# A nanobody against a DUF3574 domain

This site mixes opposite charges with aromatic and aliphatic side chains. A binder has to bury the nonpolar patches while finding partners for the arginines and carboxylates it strips of water. The target is a bacterial DUF3574 domain-containing protein, and the binder is a nanobody.

Target sequence: MTKELAEQLGARKNASTLLVLFIPSVDRYGVAIDQDAWVERALSFLGSAFGGATAFPQAKGVWRDDGRNAELVFDAPVIVNCYTSETLIEQEIDSLRAFLLEMGSETRQGAVGLVIDRDYLEIEFPLENDPHG

Starting nanobody: EVQLQASGGGFVQPGGSLRLSCAASGATSNIYTMGWFRQAPGKEREFVSAIDYNDPSYHYYADSVKGRFTISRDNSKNTVYLQMNSLRAEDTATYYCAWEEGRGRYAHFDYWGQGTQVTVSS

The predicted pose of the binder on its target:
Amino acid sequence: MTKELAEQLGARKNASTLLVLFIPSVDRYGVAIDQDAWVERALSFLGSAFGGATAFPQAKGVWRDDGRNAELVFDAPVIVNCYTSETLIEQEIDSLRAFLLEMGSETRQGAVGLVIDRDYLEIEFPLENDPHG
Amino acid sequence: EVQLQASGGGFVQPGGSLRLSCAASGATSNIYTMGWFRQAPGKEREFVSAIDYNDPSYHYYADSVKGRFTISRDNSKNTVYLQMNSLRAEDTATYYCAWEEGRGRYAHFDYWGQGTQVTVSS
Repeated sequence: MTKELAEQLGARKNASTLLVLFIPSVDRYGVAIDQDAWVERALSFLGSAFGGATAFPQAKGVWRDDGRNAELVFDAPVIVNCYTSETLIEQEIDSLRAFLLEMGSETRQGAVGLVIDRDYLEIEFPLENDPHG
Repeated sequence: EVQLQASGGGFVQPGGSLRLSCAASGATSNIYTMGWFRQAPGKEREFVSAIDYNDPSYHYYADSVKGRFTISRDNSKNTVYLQMNSLRAEDTATYYCAWEEGRGRYAHFDYWGQGTQVTVSS
């Protein structure tokens, strides 16, 4: 399907996998982080590792905390899209993990989220095999 | 049910120190975070500091208090402490302790103390 549509457009298929990062505006306690600096760091990393990325204007988000009386928690992430391939993600997996762990730790997150194609993934903090174990 | 009792507030001059305590009573089977918040008149309650129940090396401070305040805890006494040094007029507030049961993406404090007043004035 996609190959035939690309040919009809006269286009070359350049990427097959969507990687999405969510750059938080606050830490787990609601204290502001330097979001602009982290957006710049994400773009630099994704550009170097995967060839390019696009950050969108700050979004409005909401999370329902089902474990806490279904309370709604609002946030303001910056969404960063990166078109890439599974092969390149596998090649850069250690650097991608390092970036996400650094962001989650330095900005005091309870979890850092990302999307690979249709799958929403979370890295929870502190890490399960972290030094308190 | 967990009940929290905060104490240690008072009057102090700028540059002075106070130590707050927050003792818990009741069953505490799955506590993840113990923290301090403050609220000045006419302002929203704001985060001050938090410490992990199981591993005190995981502790956090609002930027406005870093280097001046120190959080600690003694789990054998079910008590969390806030040592406040180099106090400033803007630290004047009611200080609340709060404990988080369970872990979540965002902190949600399930138990709250009644608060203790800290007044910093010359």

All structures and binding effects here come from a prediction model, not from experiment. Numbering is sequential along each chain, with no antibody scheme. Each trial changes the template, meaning the best design so far, and residues belong to the binder unless assigned to the target.

## Around target R28, Y29 and P126

Trial 1 changes T to E at position 33, in CDR1, where the threonine rests against target Y29. Predicted affinity goes up, and this variant becomes the template. E33 keeps that contact, adds a hydrogen bond to the same tyrosine and forms a salt bridge with target R28. These polar partners probably outweigh the contact that Y32 loses with target P126.

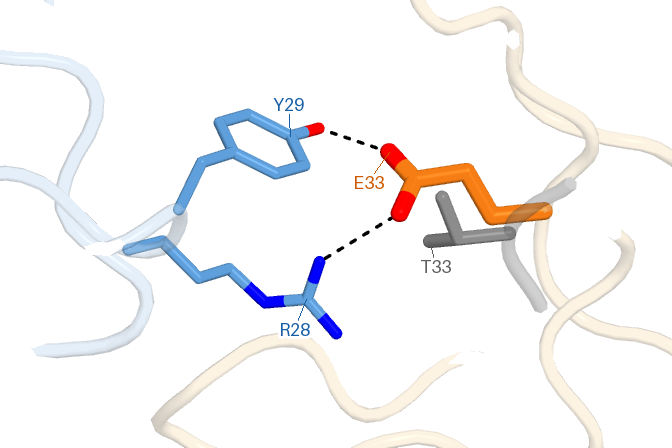
T to E at position 33 beside target R28 and Y29, with the old side chain gray, the new one orange and target residues blue. The close-ups each come from a single predicted structure, whose polar contacts are dashed; some don't hold up in repeat predictions, and the text doesn't count them.

Trial 2 changes A to Y at position 107, in CDR3. The alanine lies against target R28 and Y29, with a backbone-to-backbone hydrogen bond to the arginine. The model suggests far lower affinity, so A107 stays. The variant cannot be placed reliably on the target. With the backbones this close, there is probably no room for a ring.

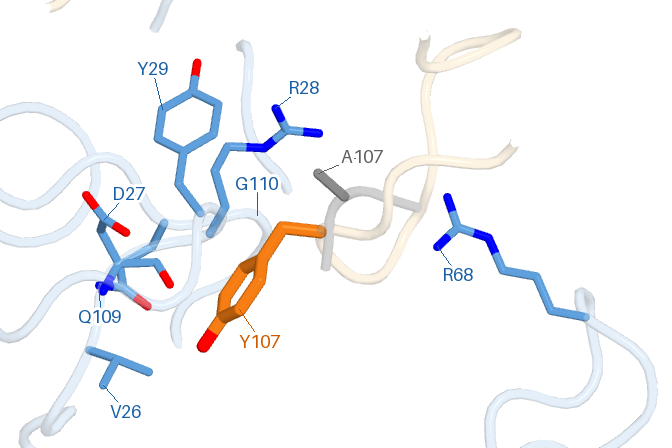
A to Y at position 107, with target D27, R28, Y29 and R68.

Trial 3 makes two CDR2 changes, D to N at position 52 and Y to F at position 58. D52 has no consistent target contact, while Y58 leans on target P126. The pair is a predicted gain for binding, and both enter the template. F58 keeps the proline contact, N52 still has no regular partner, and the G102 backbone picks up a hydrogen bond to target R68. Removing a negative charge near the target's acidic tail may help, but this trial cannot separate the changes.

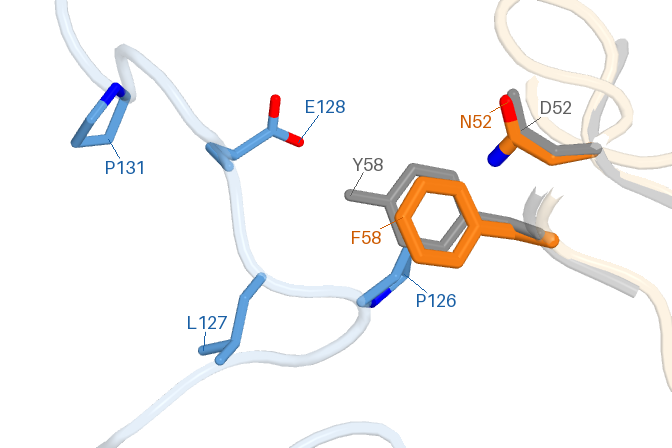
Y to F at position 58 and D to N at position 52, with target P126, L127, E128 and P131.

Trial 4 combines E to T at position 33, F to L at position 58, G to N at position 102 and Y to P at position 106. E33 engages target R28 and Y29, F58 touches target P126, and the G102 backbone bonds to target R68. Y106 covers target V73 and hydrogen-bonds to target D75. This binder is expected to bind far less avidly than the template, which is kept. No dependable binding mode emerges. Giving up the salt bridge and stiffening CDR3 with proline are both plausible causes, though neither is isolated.

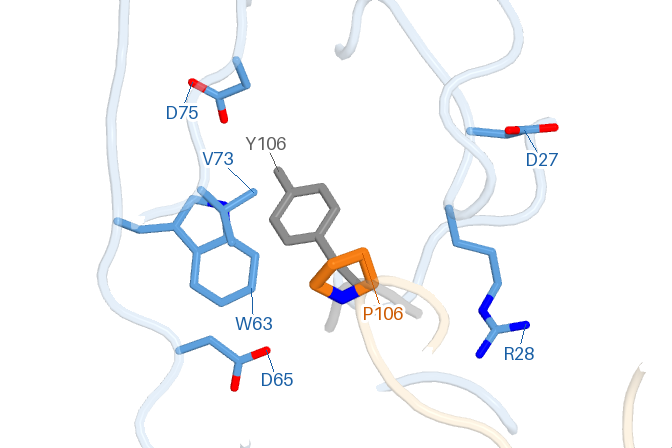
Y to P at position 106, with target R28, W63, V73 and D75.

## CDR3 and the neighboring loops

Trial 5 changes Y to W at position 106, replacing the ring that meets target V73 and D75. In the model, the binder holds the target about as before, and the template keeps its tyrosine. W106 touches both residues without the hydrogen bond to the aspartate. That bond seems dispensable when a large ring covers the patch.

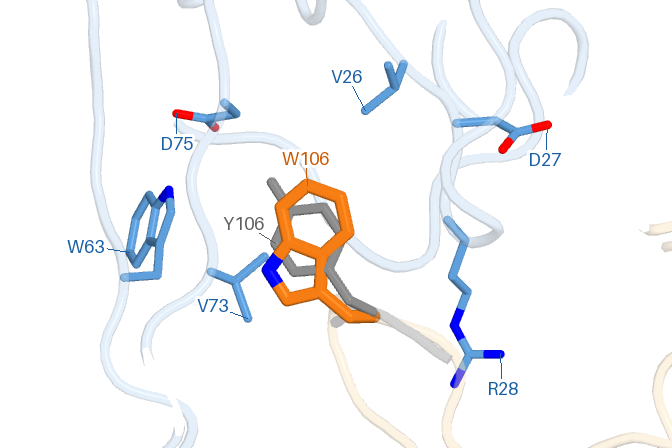
Y to W at position 106, with target W63, V73 and D75.

Trial 6 changes F to M at position 109, where the CDR3 phenylalanine sits against target Y29. The binder appears in the prediction to bind just as tightly, so F109 remains. Methionine only grazes the tyrosine. Elsewhere, Y32 gains a hydrogen bond to the backbone of target F125, G102 loses its bond to target R68, and K66 approaches the like-charged target R108. The ring at 109 looks like a minor contributor.

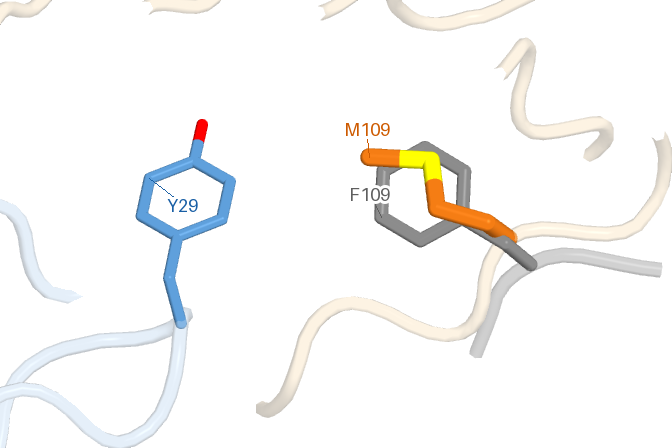
F to M at position 109, beside target Y29.

Trial 7 changes A to W at position 107, the alanine tucked against target R28 and Y29. Predicted affinity drops sharply, and the change is discarded. The model finds no convincing complex. Together with trial 2, this suggests a space too tight for an aromatic side chain.

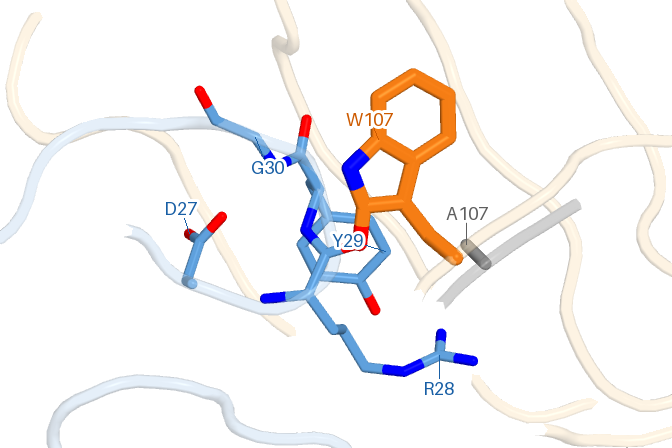
A to W at position 107, with target D27, R28, Y29 and G30.

Trial 8 changes E to L at position 33 and R to F at position 103. E33 bonds to target R28 and Y29. R103, in CDR3, hydrogen-bonds to the backbone of target F125 and P126 and forms a salt bridge with target E128. The model puts affinity much lower than before, and neither change is kept. The binder's placement becomes uncertain. Neither new side chain can make those polar bonds, which may explain the loss, but their shares are unknown.

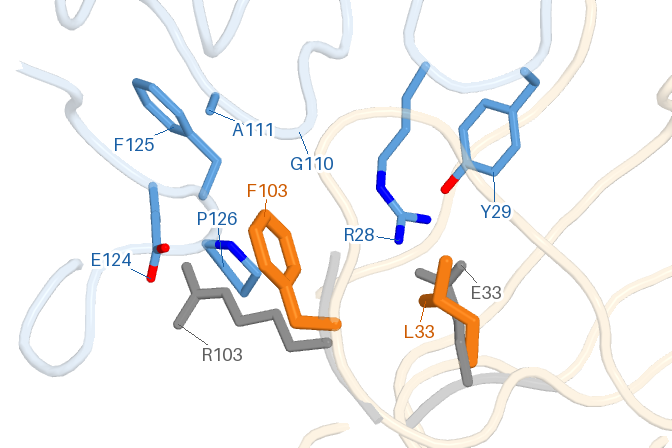
R to F at position 103 and E to L at position 33, with target R28, Y29, F125 and P126.

Trial 9 changes F to Y at position 58, restoring the original ring beside target P126. The change is predicted to be roughly binding-neutral, and F58 stays. Y58 keeps the proline contact, although E100 and G102 lose their bonds to target R68 and K66 nears target R108. Since the hydroxyl seems to matter little, the gain in trial 3 more likely comes from N52.

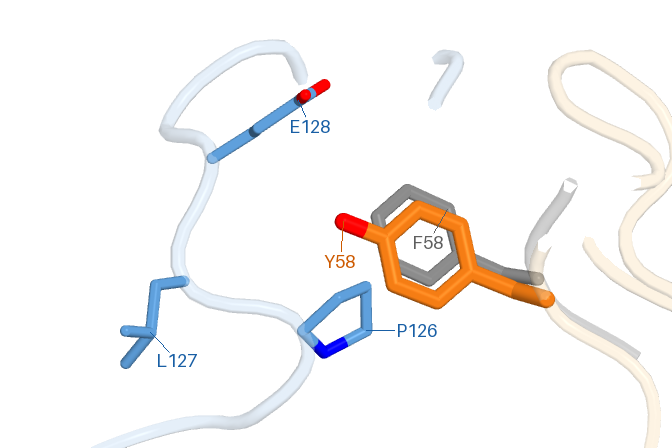
F to Y at position 58, with target P126, L127 and E128.

## CDR3 against target R68 and the strands

Trial 10 changes H to R at position 108. The histidine lies against target R68 and hydrogen-bonds to it through both backbone and side chain. By prediction, this binder should bind about as avidly as the template, which is unchanged. The new arginine still touches target R68 but trades the hydrogen bonds for a close like charge. Nearby target E71 may soften the repulsion.

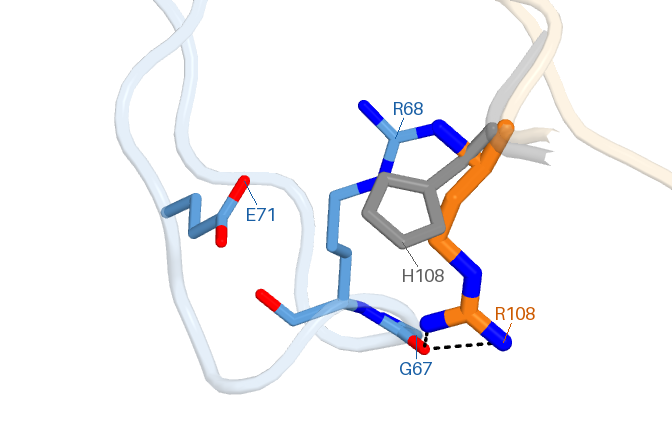
H to R at position 108, with target G67, R68 and E71.

Trial 11 changes Y to D at position 106, removing the ring over target V73 and its bond to target D75. The modelled binder now holds the target more loosely, so Y106 is retained. D106 touches target W63 instead. Unlike tyrosine or tryptophan, it leaves the valine uncovered, and its charge is probably unwelcome near target D75.

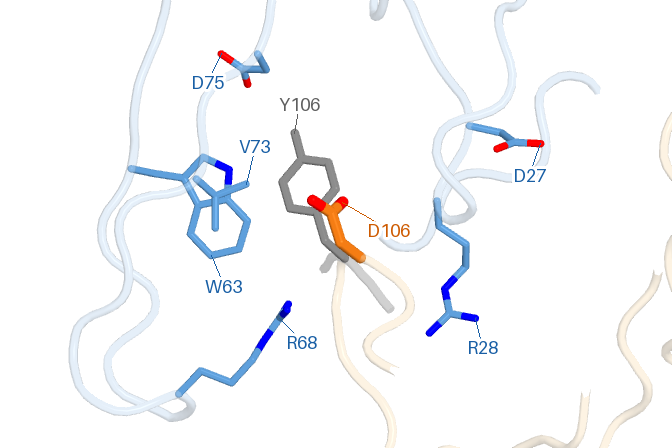
Y to D at position 106, with target W63, V73 and D75.

Trial 12 combines Y to F at position 32, R to Y at position 103, Y to W at position 106 and H to Q at position 108. Among target residues, Y32 touches R28, R103 bonds to F125, P126 and E128, Y106 meets V73 and D75, and H108 bonds to R68. The binder appears to bind more tightly in the model, and all four changes join the template.

F32 now touches target R28 and P126, and N52 also reaches that proline. Y103 hydrogen-bonds to the backbone of target G110 and lies against target E124. W106 spans target W63 and V73, while Q108 hydrogen-bonds to target R68 and E71. W106 alone is neutral in trial 5, so the gain probably depends on the other changes or on the combination.

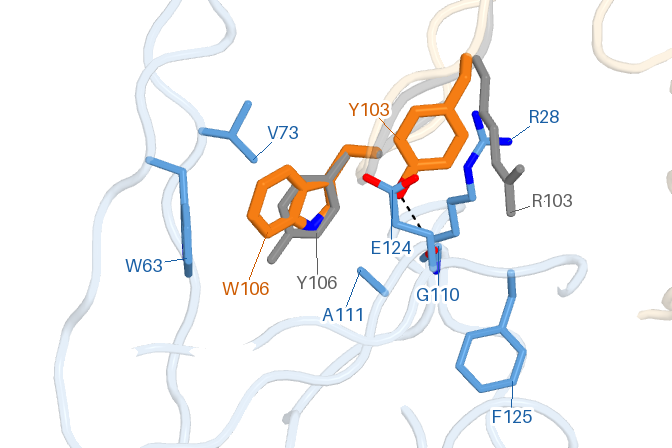
Y to W at position 106 and R to Y at position 103, with target W63, V73, G110 and E124.

Trial 13 changes G to P at position 104, a CDR3 glycine whose backbone hydrogen-bonds to target R28. Predicted affinity falls steeply, and the glycine stays. The model cannot settle on a bound arrangement. Proline restricts backbone angles and lacks an amide hydrogen, so it probably disturbs the loop shape that reaches the arginine.

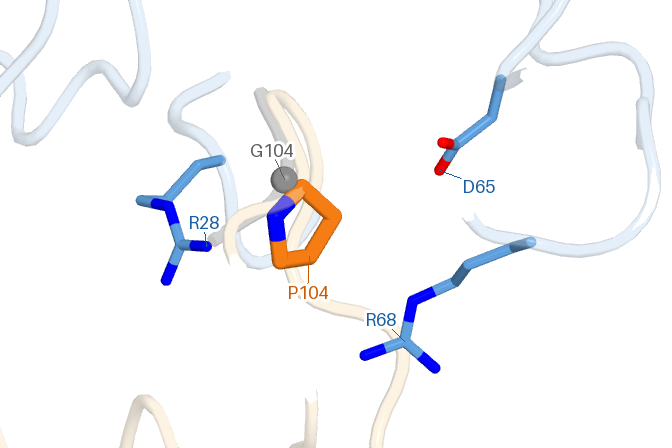
G to P at position 104, with target R28, D65 and R68.

Trial 14 changes Q to E at position 108, where the glutamine bonds to target R68 and E71. The model suggests that this leaves affinity far lower, and Q108 is kept. No trustworthy complex is produced. Although a carboxylate could pair with the arginine, it would also face target E71 and D65. Histidine, arginine and glutamine are all tolerated here and can all donate hydrogen bonds, so the negative charge is the likely problem.

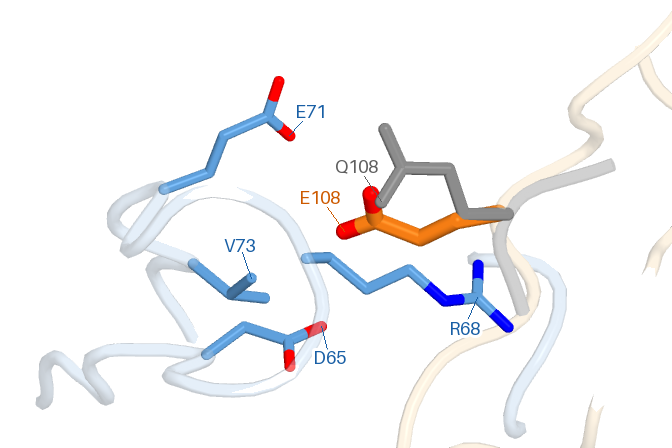
Q to E at position 108, with target D65, R68, E71 and V73.

## CDR2 and the edge around target P126

Trial 15 changes H to T at position 59, a CDR2 residue with no lasting target contact. This is a computed gain for binding and becomes the template. The backbones of T59 and S57 now hydrogen-bond to target R108, D55 touches target P126, and F58 reaches target S105. The threonine side chain has no evident partner, so it may act indirectly by letting CDR2 settle closer.

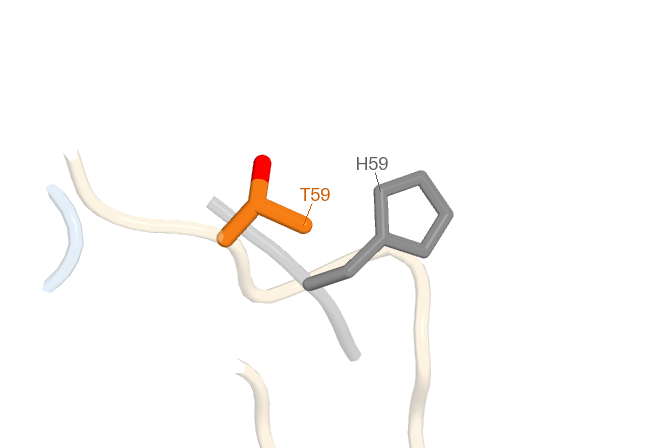
H to T at position 59, with no target residue close enough to be drawn.

Trial 16 combines F to I at position 32, D to N at position 55, F to P at position 58 and Y to F at position 103. Among target residues, F32 touches R28 and P126, D55 touches P126, F58 lies against S105, R108, F125 and P126, and Y103 meets G110 and E124. This binder is expected to bind much less avidly than the template, and the changes are dropped.

The binder shifts on the target. I32 and N55 have no regular contacts, P58 only brushes target P126, and F103 moves to target R28, F125 and P126. D63 gains a salt bridge with target R108, but the CDR2 backbone bonds to that arginine disappear, as does the N52 contact. Losing the rings around the target proline is a plausible cause, though no single change can be blamed.

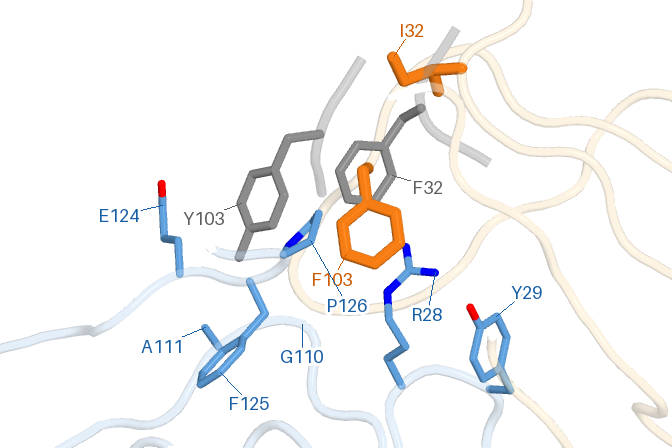
Y to F at position 103 and F to I at position 32, with target R28, G110, F125 and P126.

## The whole interface

The best design is the template from trial 15, with a confidently modelled interface and predicted binding far better than the start. It carries F32, E33, N52, F58, T59, Y103, W106 and Q108.

Final nanobody: EVQLQASGGGFVQPGGSLRLSCAASGATSNIFEMGWFRQAPGKEREFVSAINYNDPSFTYYADSVKGRFTISRDNSKNTVYLQMNSLRAEDTATYYCAWEEGYGRWAQFDYWGQGTQVTVSS

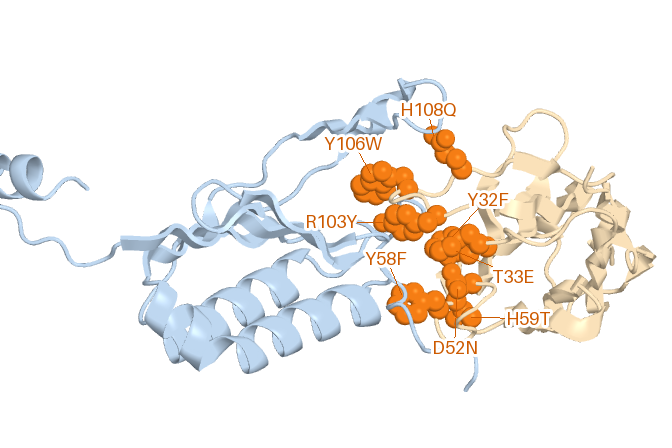
The final complex, with the target pale blue, the binder pale orange and side chains that differ from the start as orange spheres.

The predictions favor a binder built around target R28 and Y29. Glutamate at 33 bonds to both, while G104 and a small A107 let the CDR3 backbone reach the arginine. E100, with salt bridges to target R28 and R68, and R105, paired with target E122, also carry the modelled interface, though neither is varied.

Position 106 suits a large aromatic over target V73, and 108 suits a hydrogen-bond donor near target R68 and E71. Rings at 32 and 58 flank target P126, tyrosine at 103 reaches the backbone of target G110, and uncharged N52 and T59 are favored in CDR2. Position 109 accepts phenylalanine or methionine. The predictions argue against aromatic bulk at 107, proline at 104, and negative charge at 106 or 108.